The site on this DUF6869 domain-containing protein from Xanthomonadaceae poses a mixed chemical problem. Its helices and loops set acidic side chains among aromatic and small residues, so an antibody has to cover nonpolar surface without stranding charged groups away from water.

The target sequence: MEDSIDIETWANAFIELHSIEQEIDTDHPLWWAVERTFHGLRRDDAEDLWDFVLFVLGRRPNENVLSCLAAGPLEDLIAYDGKYFIDRIELLVLHDPAFKHLLGGVWQNQTPSDIWSRVEQCRGAAW

The starting antibody Fv: VH: QVQLVQSGAEVKKPGSSVKVSCKASGGSVKGAIDSWVRQAPGQGLEYLGEVGFFFGVTNYNKKFKGRVTITADKSTSTAYMELSSLRSEDTAVYYCARSLRTMSIHLNSIRYWGQGTMVTVSS VL: DVVMTQSPLSLPVTLGQPASISCRSSQSLLYKKRGNLLNWFQQRPGQSPRRLIYKASNRSSGVPDRFSGSGSGTDFTLKISRVEAEDVGVYYCMQNLHNPPTFGQGTKLEIK

Co-folded model of the target and the binder:
Amino acid sequence: MEDSIDIETWANAFIELHSIEQEIDTDHPLWWAVERTFHGLRRDDAEDLWDFVLFVLGRRPNENVLSCLAAGPLEDLIAYDGKYFIDRIELLVLHDPAFKHLLGGVWQNQTPSDIWSRVEQCRGAAW
Amino acid sequence: QVQLVQSGAEVKKPGSSVKVSCKASGGSVKGAIDSWVRQAPGQGLEYLGEVGFFFGVTNYNKKFKGRVTITADKSTSTAYMELSSLRSEDTAVYYCARSLRTMSIHLNSIRYWGQGTMVTVSS
Amino acid sequence: DVVMTQSPLSLPVTLGQPASISCRSSQSLLYKKRGNLLNWFQQRPGQSPRRLIYKASNRSSGVPDRFSGSGSGTDFTLKISRVEAEDVGVYYCMQNLHNPPTFGQGTKLEIK
Repeated sequence: MEDSIDIETWANAFIELHSIEQEIDTDHPLWWAVERTFHGLRRDDAEDLWDFVLFVLGRRPNENVLSCLAAGPLEDLIAYDGKYFIDRIELLVLHDPAFKHLLGGVWQNQTPSDIWSRVEQCRGAAW
Repeated sequence: QVQLVQSGAEVKKPGSSVKVSCKASGGSVKGAIDSWVRQAPGQGLEYLGEVGFFFGVTNYNKKFKGRVTITADKSTSTAYMELSSLRSEDTAVYYCARSLRTMSIHLNSIRYWGQGTMVTVSS
Repeated sequence: DVVMTQSPLSLPVTLGQPASISCRSSQSLLYKKRGNLLNWFQQRPGQSPRRLIYKASNRSSGVPDRFSGSGSGTDFTLKISRVEAEDVGVYYCMQNLHNPPTFGQGTKLEIK
């Protein structure tokens, strides 16, 4: 059961995997940490993915990790579940400069225009 | 190692449809994105579209005006490309290709290619 | 669509000599701070394409170090430092930033 691996262990694996720029294959020992981010695209698991994003960000990882965090799980949360998280996002950027910066790495992708306009209004410089 | 094995060559008449399959072995199907690219005889490469296995999300080259349908069956690790209203200029080798999603779909590069499927459209 | 223009289209090279292929994009391929979304593929005679370079300059796993990519924005180059017989084939650049992804016309590398 994936619930048996706590968010800290998951975040540490994600950080280790992405700490250097490398091409990752599905047989990498830490690939499960990327796969688990795909589970968060299901509504039932989105809260765990949100907590994971914040946990990884709180570790103050390098730019490679931040890029993957923004362009992967955070962008997906916004694209597929943005209506459930946008109020939290707006509040968080008021108090967390690191999250405001992270949000600048998010691409609109398939994000509905009403959600995307709110993201653009509260985020930092796009990067 | 991921290997992509495609269905065999097909000969079709104008106006008909063709459906090419692409089965993957090795690697996880989660996070896989399969693209379809064709190559007419003596010509270059042309992107048709893609599908992600997790949600079945697709992207299509508008040039094909809805003639192409791409689907994925994650239980069999198989992607399908169907091209309808075939014309002689659709004669080409059709490749499936795979990228692995480590970031959002727009940043993923094709890594693996199938062996190709020759589709010949003639009267 | 973004137009990818390769030159030369035909490249005869003496074994052991360097080779250089140019790829120009009609739009910038630089994606903010994440790099240039430009790829190079090799298609040997009778074979499927094989990725050589991704993000303009990163060599794929298993690709010999005689292959290198460079460039940014709209102008990119693939270099082979010392051409070997197995390098014969057609080389394509491809952009995957702008929808749809598009390929260059190909450069046929031959041993003269």

Numbering runs sequentially along each chain. Antibody residues are marked heavy or light, and unmarked residues belong to the target. However plausible they look, the structures and binding effects here were all computed, and none was measured.

The first design made the substitutions light K32F/R34T in CDR-L1, where the lysine had rested against Trp127 and the arginine had hydrogen-bonded to Ser67. Predicted affinity improved greatly over the start, and this became the baseline. Light Phe32 kept Trp127 and added Glu63 and His101, while light Thr34 lay against Glu63 and Asn64. The ring probably covered this patch better than a flexible lysine, though the substitutions were not tested separately.

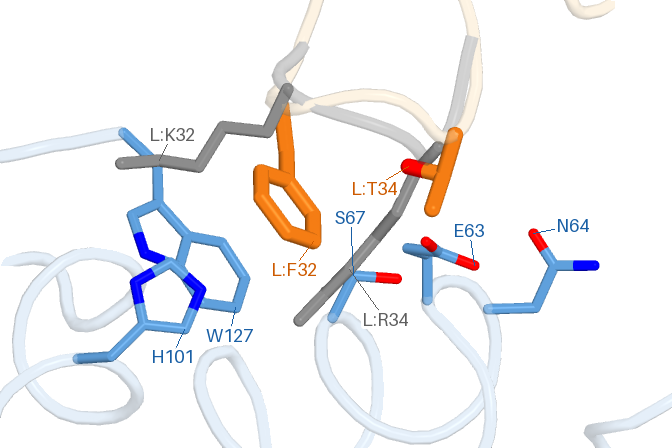
Light K32F/R34T near Glu63, Asn64, Ser67, His101 and Trp127, with old side chains gray, new ones orange and target residues blue. The close-ups each come from a single predicted structure, whose polar contacts are dashed; a bond that most other predictions lack is treated as absent in the text.

Next came heavy H106P, replacing a CDR-H3 histidine that leaned on Trp107. Of the two, baseline and variant, the baseline was by far the better predicted binder. The variant could not be placed reliably, so contacts offered no explanation. Proline restricts the backbone and lacks an amide hydrogen, which may have disturbed the loop.

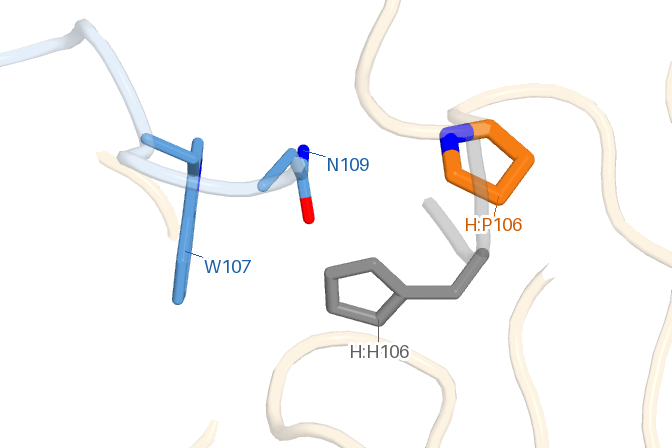
Heavy H106P laid onto the earlier pose, beside Trp107 and Asn109.

Heavy G31L/H106F changed the same histidine along with a CDR-H1 glycine that grazed Trp31 and Phe38. The computed outcome was a steep decline in binding, again without a dependable pose. Leucine may have been crowded, or the histidine may have supplied something neither replacement could.

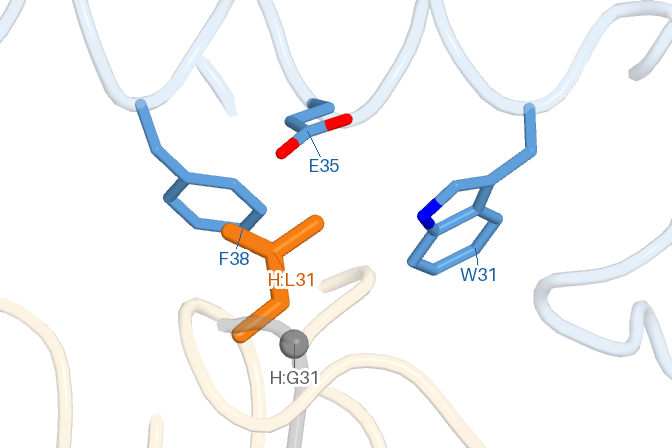
Heavy G31L beside Trp31, Glu35 and Phe38.

Heavy V57G with light T34I altered a CDR-H2 valine touching Tyr80 and the threonine lying against Glu63 and Asn64. The predicted verdict was an impaired binder. Heavy Gly57 scarcely reached Tyr80, light Ile34 met Ser67 instead of the threonine's partners, and heavy Met103 lost Ser67 and Cys68. Lost packing around either substitution could account for the cost.

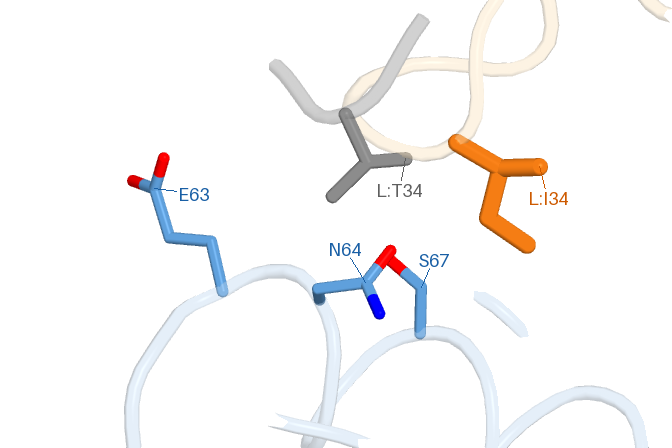
Light T34I beside Glu63, Asn64 and Ser67.

Heavy S28L/F54H replaced a CDR-H1 serine resting on Thr26 and a CDR-H2 phenylalanine against Phe38 and His39. Its modelled effect was to weaken binding severely. Heavy Leu28 found no lasting partner, while heavy His54 stayed on Phe38 and hydrogen-bonded to its backbone but left His39. The new bond apparently did not repay the packing given up.

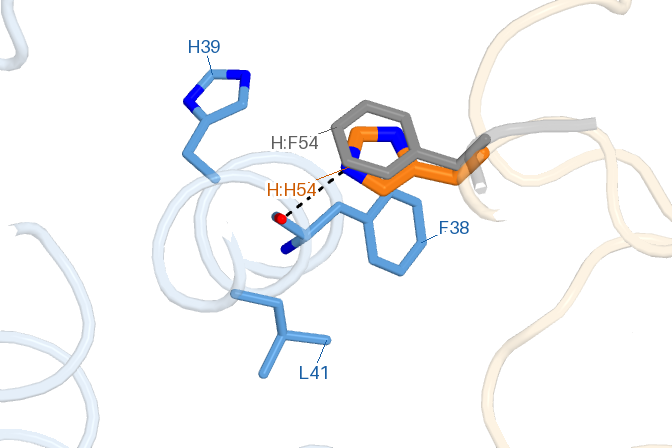
Heavy F54H beside Phe38, His39 and Leu41.

Heavy T102Y with light K33E changed a CDR-H3 threonine that brushed His18, Trp31 and Cys68, and a CDR-L1 lysine lying along Glu63. The predicted change in binding was a large decrease. No trustworthy pose emerged, but tyrosine may have been too bulky, and the new glutamate may have been repelled by Glu63.

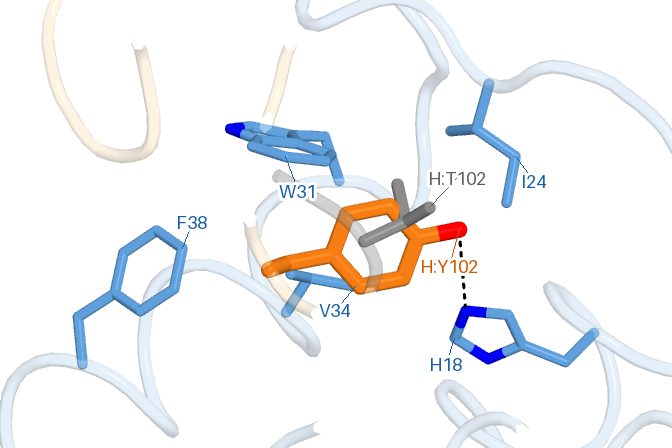
Heavy T102Y among His18, Ile24, Trp31, Val34 and Phe38.

Heavy S28N with light G35K revisited the serine on Thr26 and replaced a CDR-L1 glycine that had no consistent partner. Computed affinity rose above the baseline, and both substitutions were carried forward. Heavy Asn28 kept Thr26, while light Lys35 reached Ser67, as did light Phe32. An added positive charge plausibly suited this acidic target, although the asparagine may also have contributed.

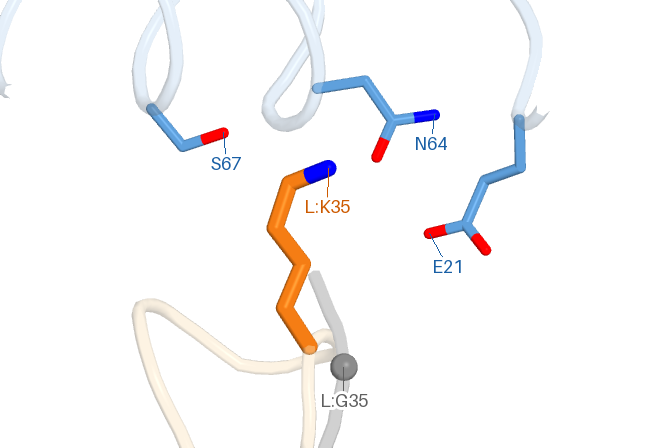
Light G35K beside Glu21, Asn64 and Ser67.

Light Y31V replaced a CDR-L1 tyrosine that spanned Ser67, Ala71, Gly105 and Trp127 and hydrogen-bonded to the Gly105 backbone. Between variant and baseline, the prediction favored the baseline. Light Val31 only skimmed Trp107 and Trp127, and neighboring light Phe32 lost Glu63 and Leu66. Valine presumably lacked the reach to cover this surface, and it had no hydroxyl to offer.

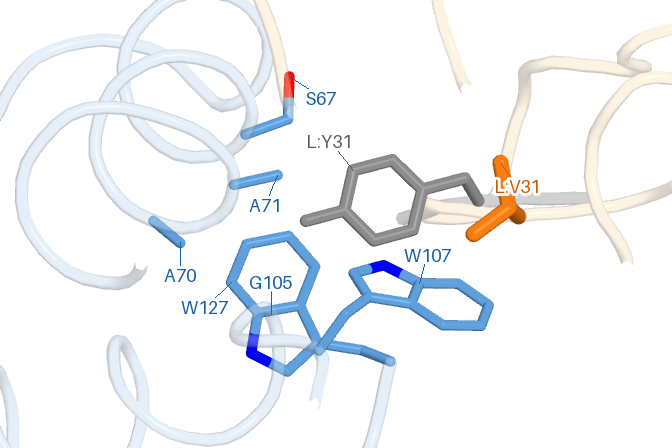
Light Y31V among Ser67, Ala71, Gly105, Trp107 and Trp127.

Heavy S104L changed a CDR-H3 serine that sat against Ala71 and hydrogen-bonded to Glu75 and the backbone of Ala71 and Gly72. The result was a sharp fall in predicted binding. Heavy Leu104 kept the main-chain bond to Ala71 and touched Glu75 and Trp107, but the other hydrogen bonds disappeared. Nonpolar bulk seemed a poor trade for a small, well-placed hydroxyl.

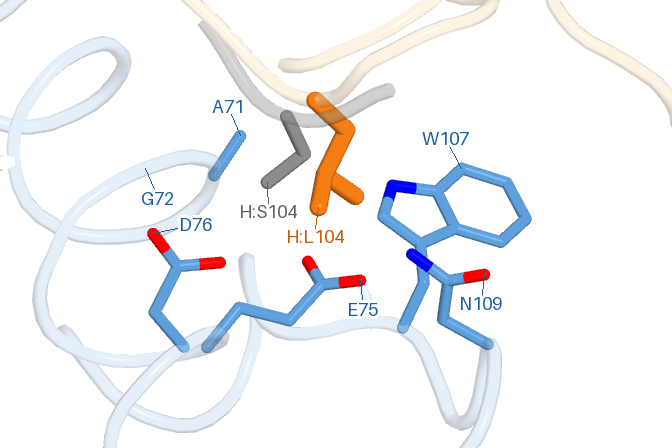
Heavy S104L among Ala71, Gly72, Glu75 and Trp107.

Heavy S104N with light H98K exchanged that same serine and a CDR-L3 histidine at the fringe of Trp107. The computed verdict was a badly impaired binder. Heavy Asn104 retained the main-chain bond and hydrogen-bonded to Glu75 and Asn109, while light Lys98 stayed peripheral. Serine's additional bonds to the Ala71 and Gly72 backbone were again missing, suggesting that polarity alone was insufficient, though the lysine could share the blame.

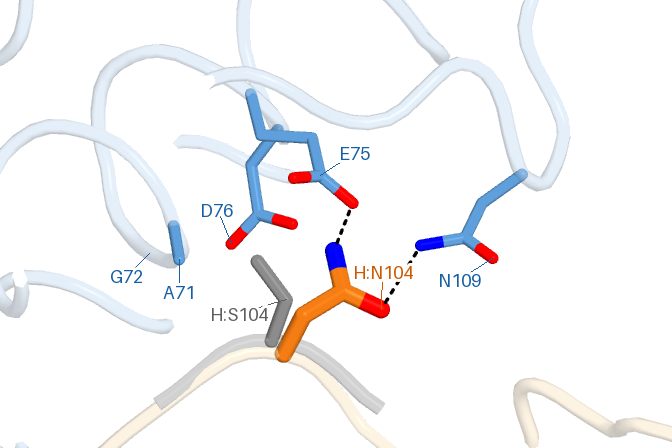
Heavy S104N among Ala71, Gly72, Glu75 and Asn109.

Heavy M103G removed a CDR-H3 side chain lying across Ser67 and Cys68. What this did to predicted binding was weaken it. Heavy Gly103 made only glancing contact with Ala71 and Gly72. The likely cost was lost packing against the helix, perhaps compounded by a looser loop.

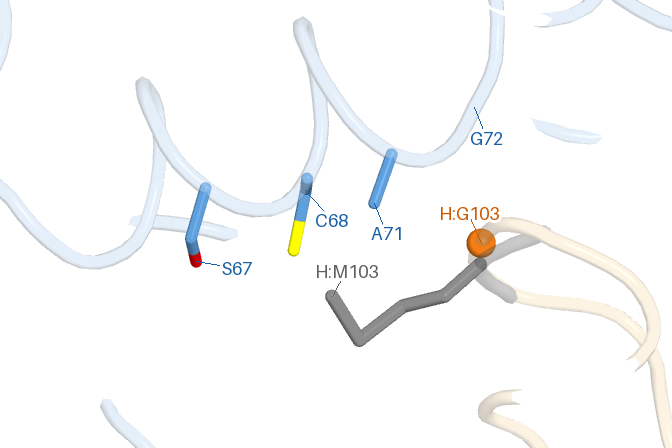
Heavy M103G beside Ser67, Cys68, Ala71 and Gly72.

Heavy G52L added a side chain at a CDR-H2 position with no persistent target contact. The modelled change in binding was an increase, making this the baseline. Heavy Leu52 itself only grazed Leu41, but other contacts rearranged: Phe38 passed from heavy Phe54 to heavy Lys30 and heavy Phe55, and Thr26 from heavy Asn28 to heavy Val29. Heavy Lys30 also lost its salt bridge to Glu35. The benefit may have come from reshaping the loops, as the leucine's own contact explained little.

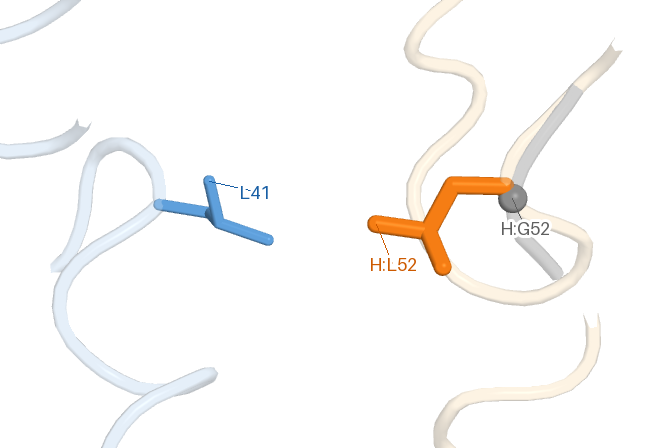
Heavy G52L beside Leu41.

Heavy S104N/R111G changed the serine bonded to Ala71 and Glu75, plus a CDR-H3 arginine that formed a salt bridge with Glu23 and a hydrogen bond to the Ile24 backbone. Expected affinity dropped far below the baseline. The pose shifted, heavy Asn104 moved onto Cys68, and heavy Gly111 held nothing steadily. Both polar anchors were gone, which probably explained the drop, but their shares could not be separated.

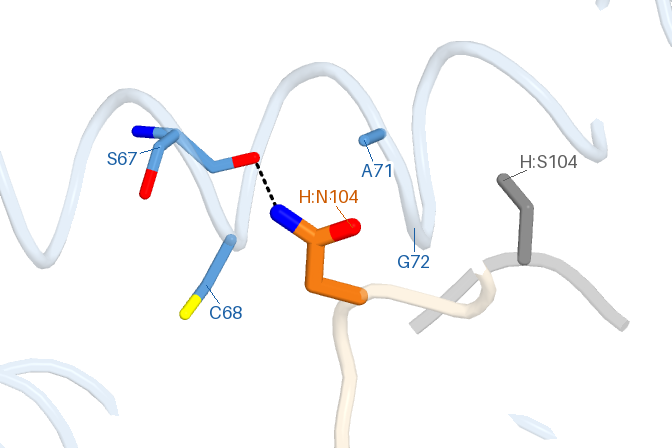
Heavy S104N near Ser67, Cys68, Ala71 and Gly72, with the old binder laid onto the new pose.

Heavy M103G was then made in the baseline carrying heavy Leu52, where the methionine still covered Ser67 and Cys68. Of the pair, the baseline was the better predicted binder. The glycine again hardly met Ala71 and Gly72, while heavy Leu107 lost Trp107 and light Lys35 lost Ser67. A penalty in both backgrounds suggested that the methionine's packing mattered.

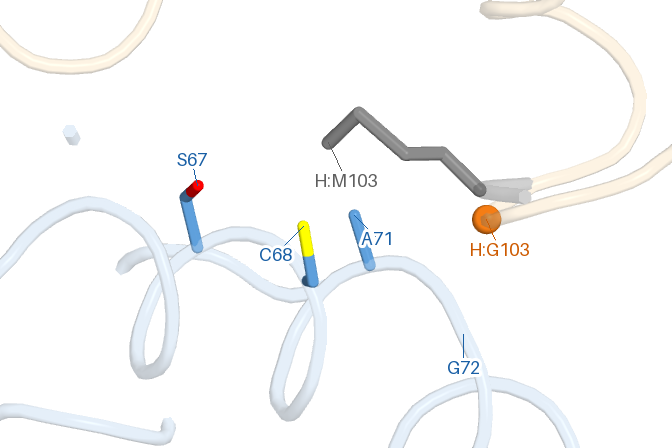
Heavy M103G with Ser67, Cys68, Ala71 and Gly72.

The best design overall combined heavy S28N/G52L with light K32F/R34T/G35K. It had a confidently modelled interface and was predicted to bind far better than the start.

Its sequence: VH: QVQLVQSGAEVKKPGSSVKVSCKASGGNVKGAIDSWVRQAPGQGLEYLGEVLFFFGVTNYNKKFKGRVTITADKSTSTAYMELSSLRSEDTAVYYCARSLRTMSIHLNSIRYWGQGTMVTVSS VL: DVVMTQSPLSLPVTLGQPASISCRSSQSLLYFKTKNLLNWFQQRPGQSPRRLIYKASNRSSGVPDRFSGSGSGTDFTLKISRVEAEDVGVYYCMQNLHNPPTFGQGTKLEIK

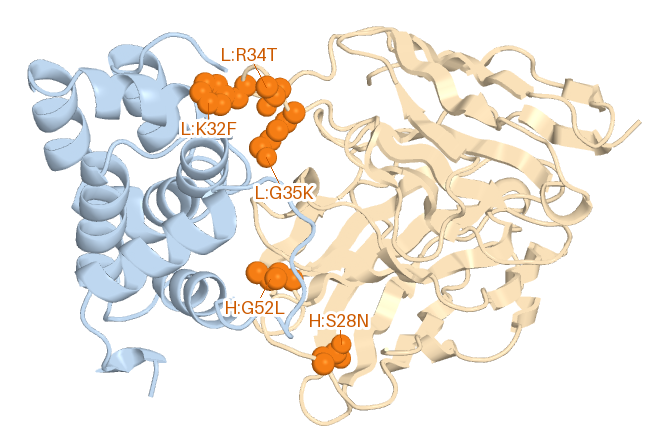
The whole final complex, with the target pale blue, the binder pale orange and side chains that differ from the start as orange spheres.

Taken together, the predictions favored a CDR-H3 with a small hydroxyl at heavy 104 for Ala71 and Glu75, a long nonpolar side chain at heavy 103 over Ser67 and Cys68, and histidine at heavy 106 against Trp107. In CDR-L1 they favored aromatics near Trp127: tyrosine at light 31 and, as part of a pair, phenylalanine at light 32. Leucine was preferred to glycine at heavy 52, near Leu41. Basic residues met the target's acids in the best model, with heavy Arg101 at Asp76, heavy Arg111 and light Arg51 at Glu23, light Lys33 at Glu63 and light Lys35 at Glu21, although none was tested alone.

The predictions argued against trimming heavy 103 or light 31, enlarging heavy 104, or putting proline at heavy 106. On the weaker evidence of paired substitutions, they also discouraged bulk at heavy 31 or heavy 102, loss of heavy Arg111, and an acidic side chain facing Glu63.